Substitutions in a minibinder against a nucleoplasmin-like protein

The target is a nucleoplasmin-like domain-containing protein from the ciliate Stentor coeruleus. Its binding site lies mostly on beta strands, with a few loop residues, and mixes aromatic, polar and charged side chains. The structures and binding effects described here are all computed, not measured.

Target sequence: MFWGQAIEQGTTVNLSAFSNKGDIVHLSHINLQDTSSEGKTTVFITSEGKKFPLASLSKTMSQADFDLYLQTQSNVVFSVQGKGKAYLLGYFPPNHK

Starting binder, a helical protein of 89 residues: SMSSEEFLERFGDEVFAELLEVALALSQAGSSKSQIKSALKSILKRAGGENPEEDLEDFIAVGKEYLKENQDEDNEVVQAALKALKKLQ

A model of the two together, with the target as the first chain:
């Protein structure tokens, strides 16, 4: 099932909000919604209380690919620093093999 | 035309998600209609599609229906994906 979330400075995306959609979400791609903004837009991931830079996006590097399988029942939180809006793109993998 | 269920049986959930992601991401990056179509046909061919133009038309129709029926209409990413697919017609 396709999964997409918009995120910008001043907002957060907590994966626990999607636990009813599946136990695991695959994060596949992050891109800027609009490449007209200047400067850097950095997407952060906070996991187990530790914050890490995940992608640094700009007009000339507006997309990043990922292959991350994340538990929706964990308190994984995405945030943004910068003026741009980013899209988090992925899917919920099937529960069976 | 092919139903959403038939498309997903043929290509699978991962390929379908990749097609939506690529269509949306390239549209947001300002790629041309031709560039986006070429990328989507390439994915469909790698996934076992035999008729790139027909498979692309099936994906666009199925993708639009899927986003309207199975996703939150208030989600701006969903609306942006719908807009991206409509521009490819």
């Amino acid at each position: 099932m396709f999964w997409g979330q918009a995120i910008e400075q001043g907002t957060t995306v907590n994966l626990s909000a999607f636990s009813n959609k599946g136990d695991i979400v695959h994060l596949s791609h992050i891109n800027l919604q609009d490449t007209s903004s200047e400067g850097k837009t950095t997407v952060f991931i906070t996991s187990e209380g530790k914050k890490f830079p995940l992608a640094s996006l700009s007009k000339t590097m507006s997309q990043a690919d990922f292959d991350l399988y994340l538990q929706t029942q964990s308190n994984v939180v995405f945030s943004v620093q910068g003026k741009g809006k980013a899209y988090l793109l992925g899917y919920f993998p099937p529960n069976h093999k | 035309s092919m139903s959403s269920e038939e498309f997903l049986e043929r290509f699978g959930d991962e390929v379908f998600a990749e097609l939506l992601e690529v269509a949306l991401a390239l549209s947001q990056a300002g790629s041309s209609k031709s560039q986006i179509k070429s990328a989507l046909k390439s994915i469909l061919k790698r996934a076992g599609g035999e008729n790139p133009e027909e498979d692309l038309e099936d994906f666009i129709a199925v993708g639009k229906e899927y986003l309207k029926e199975n996703q939150d209409e208030d989600n701006e990413v969903v609306q942006a994906a719908l807009k991206a697919l409509k521009k490819l017609q």

The binder meets the site with helix 2, helix 4, helix 5 and the loop between the last two. Each mutant is made from the best binder so far, called the parent, and compared with it. All substitutions are in the binder.

Should A29M/E76D be considered a downgrade from the parent? Yes, a large predicted downgrade. In helix 5, Glu76 lies against the target's Ala6, Lys85 and Tyr87, forming a salt bridge to the lysine and a hydrogen bond to the tyrosine. The shorter Asp76 keeps only the salt bridge. In helix 2, Met29 rests on target Gln63, which Ala29 only grazes. Lost reach at 76 is a plausible cause, though either substitution could contribute.

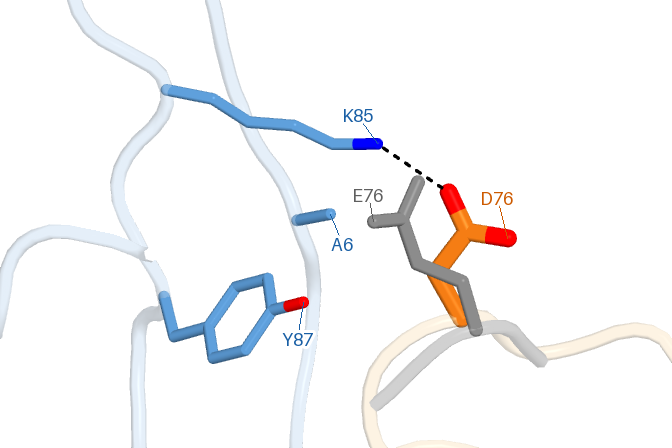
E76D with target Ala6, Lys85 and Tyr87, showing the old side chain in gray, the new in orange and target residues in blue. The close-ups each come from a single predicted structure, whose polar contacts are dashed; the discussion ignores those that don't recur across predictions.

Which way does affinity move with L20A/L67Q? Sharply downward, by prediction. In the parent, Leu20 of helix 2 sits against target Phe2, and Leu67 of helix 4 brushes the same residue. The mutant cannot be placed reliably on the target, so its contacts are unknown. Removing both leucines probably takes away hydrophobic cover for the ring.

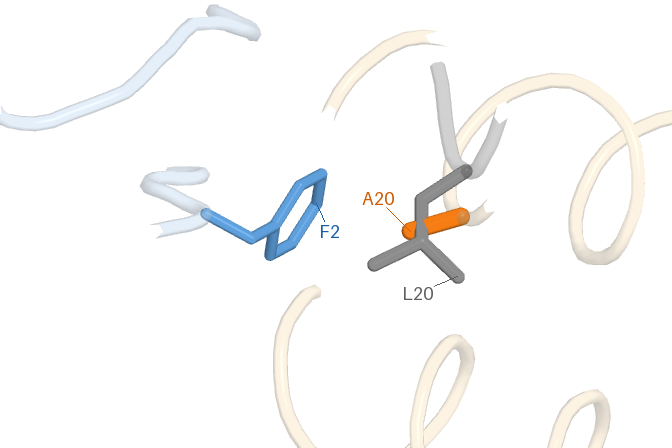
L20A with target Phe2.

Does A25N/E76L weaken or strengthen the association? It is predicted to weaken it greatly. In helix 2, Asn25 hydrogen-bonds to target His29 but gives up alanine's packing against target Asn31 and its backbone hydrogen bond to target Gln63. Leu76, unable to make glutamate's polar bonds, retains only target Ala6. Binder Glu21 gains contact with target His29, while binder Val77 loses target Ala6.

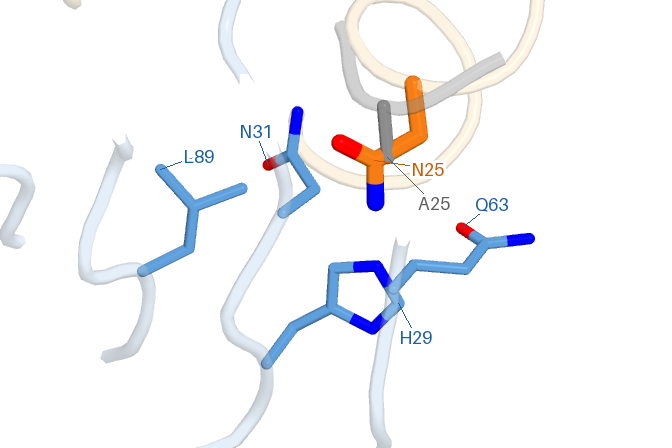
A25N with target His29, Asn31, Gln63 and Leu89.

In which direction does L20K/E76V push binding? Far downward in the prediction, with no dependable bound arrangement. Lysine brings a charge to the position that covers target Phe2, and valine removes the charge that pairs with target Lys85. Either mismatch could explain the loss.

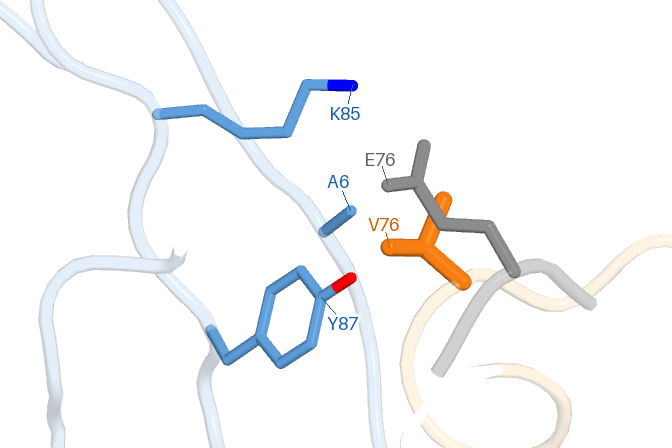
E76V, with the mutant laid onto the parent's pose, beside target Ala6, Lys85 and Tyr87.

Would you keep L8I/D13E or drop it? Keep it; predicted binding improves, and it becomes the parent. Position 8, in helix 1, has no lasting target contact as leucine or isoleucine. In helix 2, Asp13 hardly reaches target Pro94, whereas Glu13 settles against it. The extra methylene seems the likelier source of the gain, although an effect of Ile8 within the binder is possible.

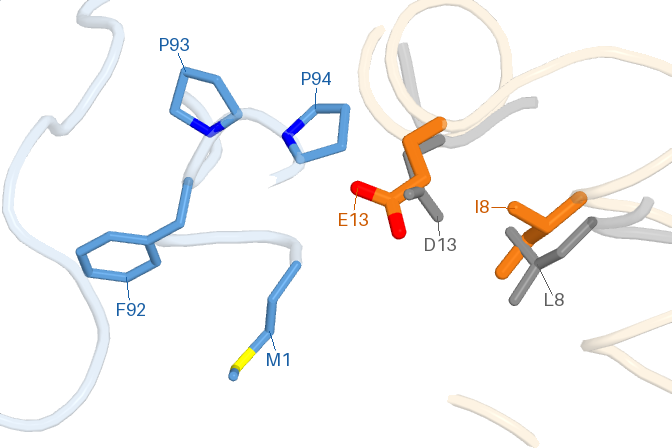
D13E and L8I with target Met1, Phe92, Pro93 and Pro94.

Should E5K/E18R count as a downgrade? No, it is a predicted upgrade and the new parent. In helix 2, Glu18 has no stable partner on the target, but Arg18 forms a salt bridge with target Asp65. Position 5, in helix 1, makes no steady contact either way. Nearby, binder Gln28 gains a hydrogen bond to target Tyr87, binder Glu21 loses one to the backbone of target Gly90, and binder Ala25 loses its bond to target Gln63 and its packing against target His29. The new charge pair plausibly outweighs these losses.

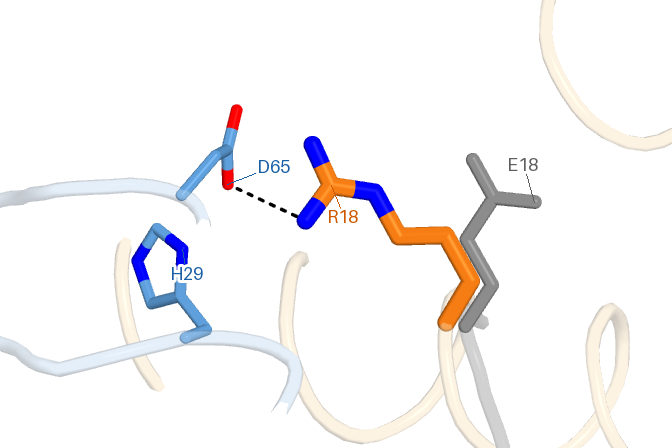
E18R with target His29 and Asp65.

Where does affinity go with R18N/L26M? Downward, as computed. Short, neutral Asn18 loses the salt bridge to target Asp65, and Met26 in helix 2 lacks even leucine's faint contact with target Gln63. This supports a role for Arg18 without isolating it.

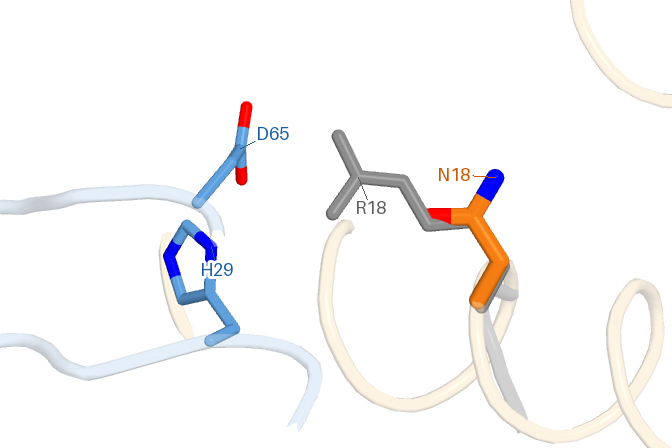
R18N with target His29 and Asp65.

Does L24V/A29L weaken or strengthen the association? It does neither appreciably in the prediction, so the parent stays. Val24, in helix 2, meets target Tyr87 and Leu89 as Leu24 does. Leu29 reaches further than alanine, lying against target Leu32, Ser62 and Gln63, and binder Gln28 shifts a hydrogen bond from target Asn31 to Gln33. The added packing may offset a cost of shrinking residue 24, or neither may matter much.

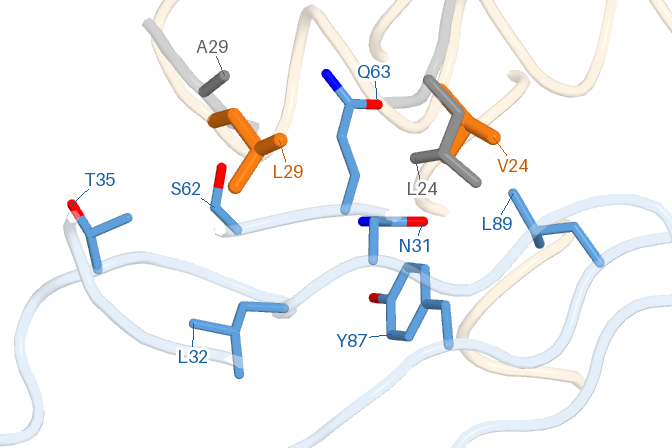
A29L and L24V with target Asn31, Leu32, Thr35, Ser62, Gln63, Tyr87 and Leu89.

In which direction does L24V/A29Q push binding? Downward, by prediction. Val24 again holds target Tyr87 and Leu89, Gln29 touches and hydrogen-bonds to target Gln63, and binder Ala25 regains target His29. These contacts do not explain the decline. Only residue 29 differs from the previous mutant, so alongside Val24, leucine appears to suit that position better than glutamine.

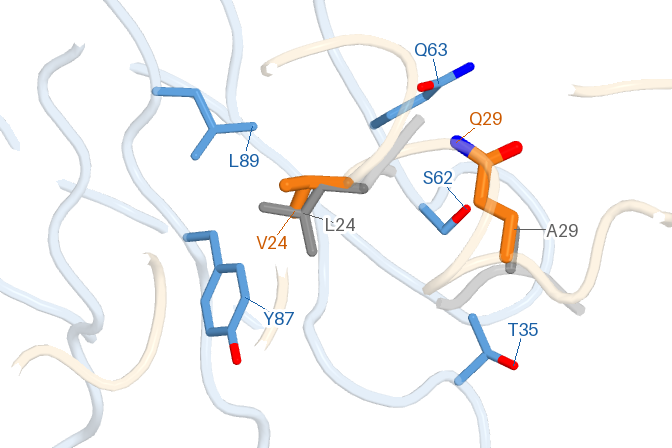
L24V and A29Q with target Thr35, Ser62, Gln63, Tyr87 and Leu89.

Would you keep L24F/V77I or drop it? Drop it; modelled binding suffers. Phe24 still meets target Tyr87 and Leu89. In helix 5, Ile77 keeps most of valine's contacts but trades target Ala6 for Leu89. Binder Ala25 and Gln28 lose their hold on target Asn31, and Gln28 also comes off target Gln33. The added bulk may nudge this part of helix 2 out of place.

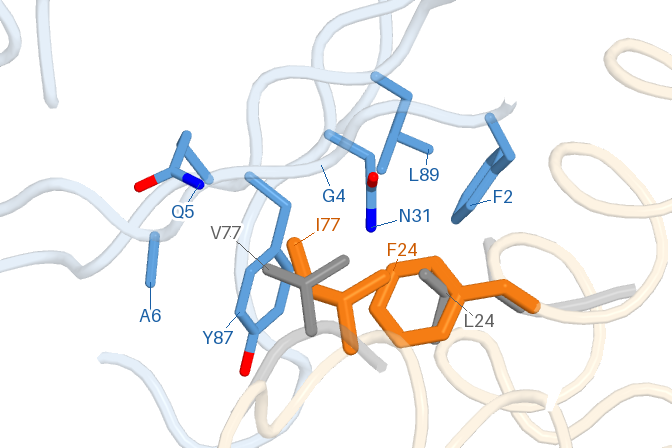
V77I and L24F with target Phe2, Gly4, Gln5, Ala6, Asn31, Tyr87 and Leu89.

Is E14R/L26N a downgrade from the parent? No, it is a computed upgrade, and both substitutions carry forward. In helix 2, Glu14 simply leans on target Tyr91. Arg14 does so too, while adding a salt bridge to target Asp67 and a hydrogen bond to target Tyr69. Asn26 turns leucine's glancing contact with target Gln63 into a hydrogen bond, and binder Glu13 now reaches target Tyr91. Both new side chains find polar partners, so the credit cannot be divided.

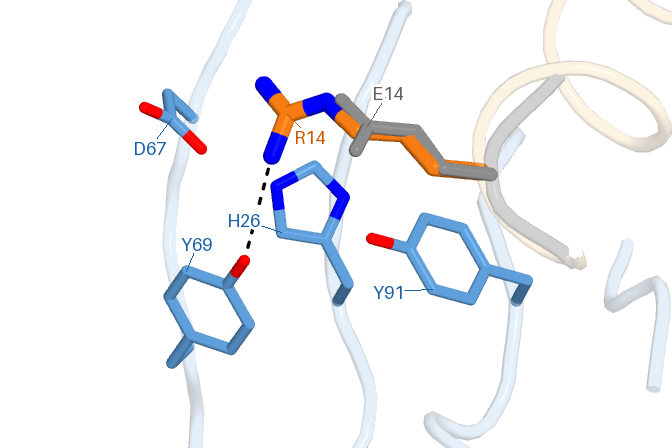
E14R with target His26, Asp67, Tyr69 and Tyr91.

Which way does affinity move with R14L/V77A? Steeply downward, by prediction. Leu14 keeps target Tyr91 but cannot bond to target Asp67 or Tyr69. Val77 spans the target's Phe2, Gly4, Gln5, Ala6 and Tyr87, of which Ala77 reaches only Gly4 and Tyr87. Binder Glu76 also loses its packing against target Lys85 and its hydrogen bond to Tyr87, while binder Glu13 leaves target Tyr91. Both helices seem to lose grip.

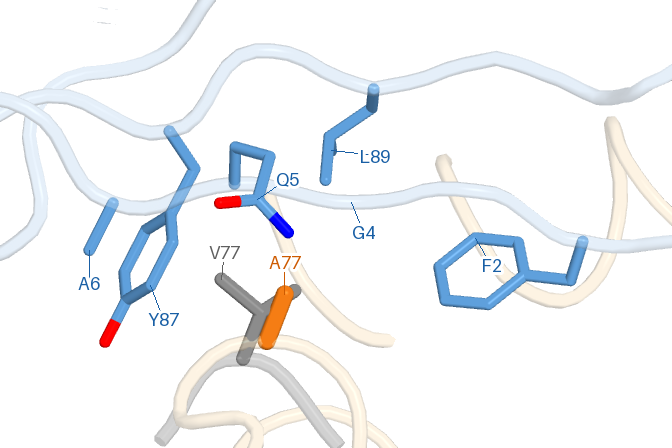
V77A with target Phe2, Gly4, Gln5, Ala6, Tyr87 and Leu89.

Does A17K/E76N weaken or strengthen the association? It is expected to weaken it severely. Neutral Asn76 loses the salt bridge to target Lys85 and merely skims target Tyr87. In helix 2, Lys17 adds target Phe2 to alanine's contact with target Tyr91, and binder Leu67 also settles against Phe2. However, binder Glu13 and Gln71 lose hydrogen bonds to the backbone of target Met1 and Phe2, and binder Arg14 leaves Tyr91. Crowding by the lysine may compound the loss at 76.

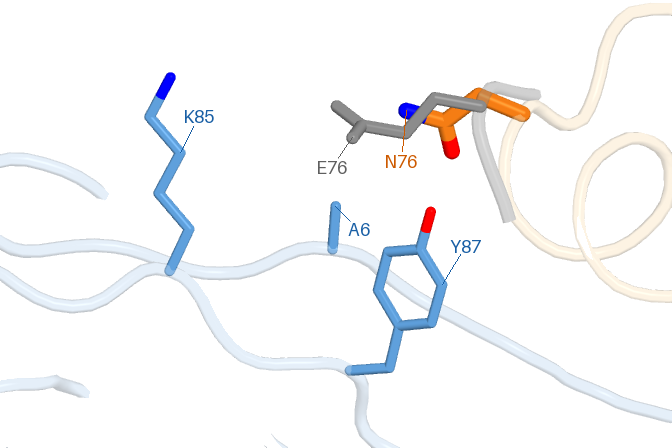
E76N with target Ala6, Lys85 and Tyr87.

In which direction does R14W/E76D push binding? Downward, as modelled. Trp14 lies against target Tyr91 but lacks arginine's bonds to target Asp67 and Tyr69. Asp76 again retains just the salt bridge to target Lys85. Each replacement does only part of the old residue's job, which probably accounts for the decline.

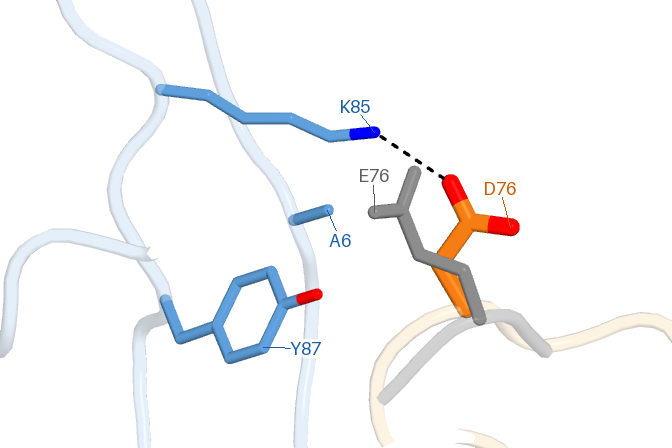
E76D with target Ala6, Lys85 and Tyr87.

Would you keep A17S/A25M or drop it? Drop it; predicted binding falls. Ser17 stays against target Tyr91 and adds a hydrogen bond to the backbone of target Gly90. Met25 meets target His29 in place of Asn31 and Gln63, and the hydrogen bonds from binder Arg14 to target Tyr69 and from binder Asn26 to target Gln63 disappear. As with asparagine earlier, a larger residue at 25 may disturb the seating of helix 2.

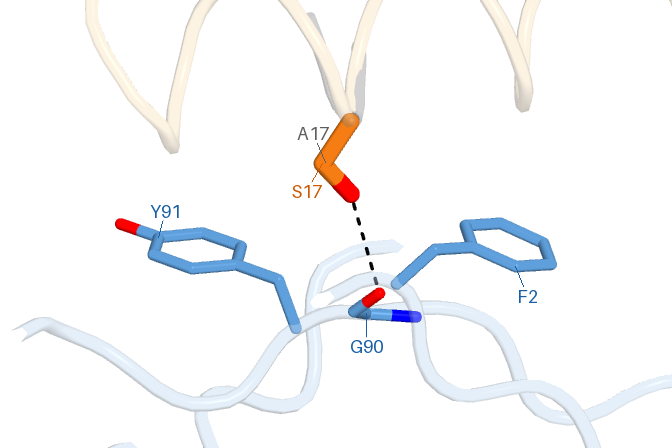
A17S with target Phe2, Gly90 and Tyr91.

Should N26L/N70F be considered a downgrade? Yes, a predicted downgrade. Returning to Leu26 removes the hydrogen bond to target Gln63, and binder Glu13 loses contact with target Tyr91. In the binder's loop, Phe70 rests on target Met1, which Asn70 scarcely reaches, but that added packing apparently does not compensate.

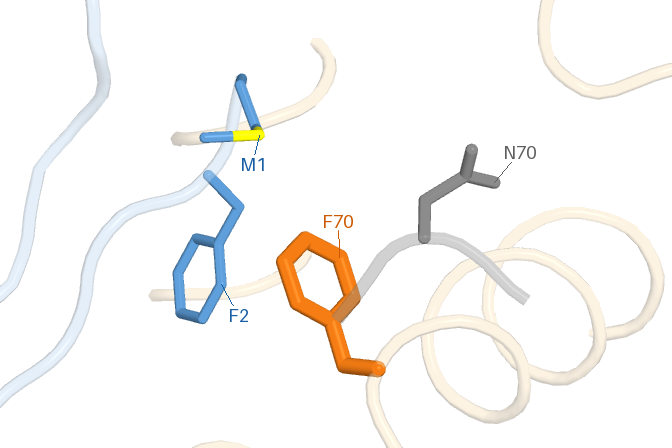
N70F, with the parent laid onto the mutant's pose, beside target Met1 and Phe2.

The best design overall combines L8I/D13E, E5K/E18R and E14R/L26N. It is predicted to bind far better than the starting binder, and its interface is modelled with confidence.

Final sequence: SMSSKEFIERFGERVFARLLEVALANSQAGSSKSQIKSALKSILKRAGGENPEEDLEDFIAVGKEYLKENQDEDNEVVQAALKALKKLQ

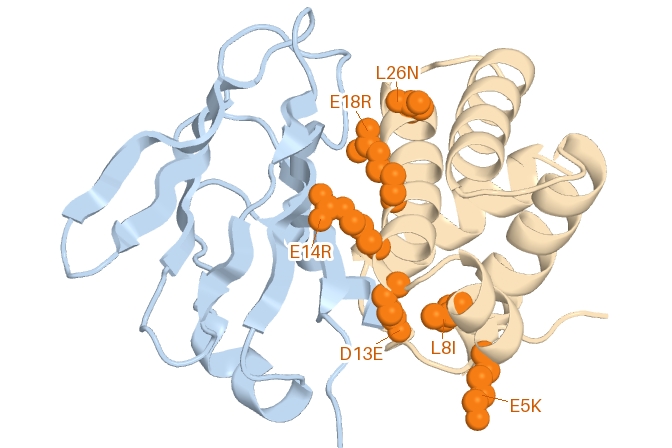
The whole final complex, with the target in pale blue, the binder in pale orange and side chains that differ from the start as orange spheres.

What does this target want from a binder? Since the substitutions come in pairs, preferences at single positions are inferences. The predictions favor a closely fitted hydrophobic center: binder Leu20 and Tyr66 on target Phe2, a medium aliphatic residue at 24 on target Tyr87 and Leu89, and valine at 77 across the target's first strand and Tyr87. They also favor alanine at 17 and 25, where small size probably lets helix 2 lie close.

Around that center, they favor matched polar side chains. Binder Arg14 and Arg18 pair with target Asp67 and Asp65, binder Asn26 bonds to target Gln63, and binder Glu13 reaches target Met1 and Pro94. Binder Glu76 has both the charge and the length to engage target Lys85 and Tyr87. Binder Glu21, Gln28, Gln71 and Asn75 supply further hydrogen bonds, though, like Tyr66, they are never varied.

The predictions argue against shortening or neutralizing Glu76, replacing either arginine with a neutral residue, making Leu20 small or charged, resizing Val77, or adding bulk at 17 and 25. A new contact is seldom favored when it costs the established bonds around it.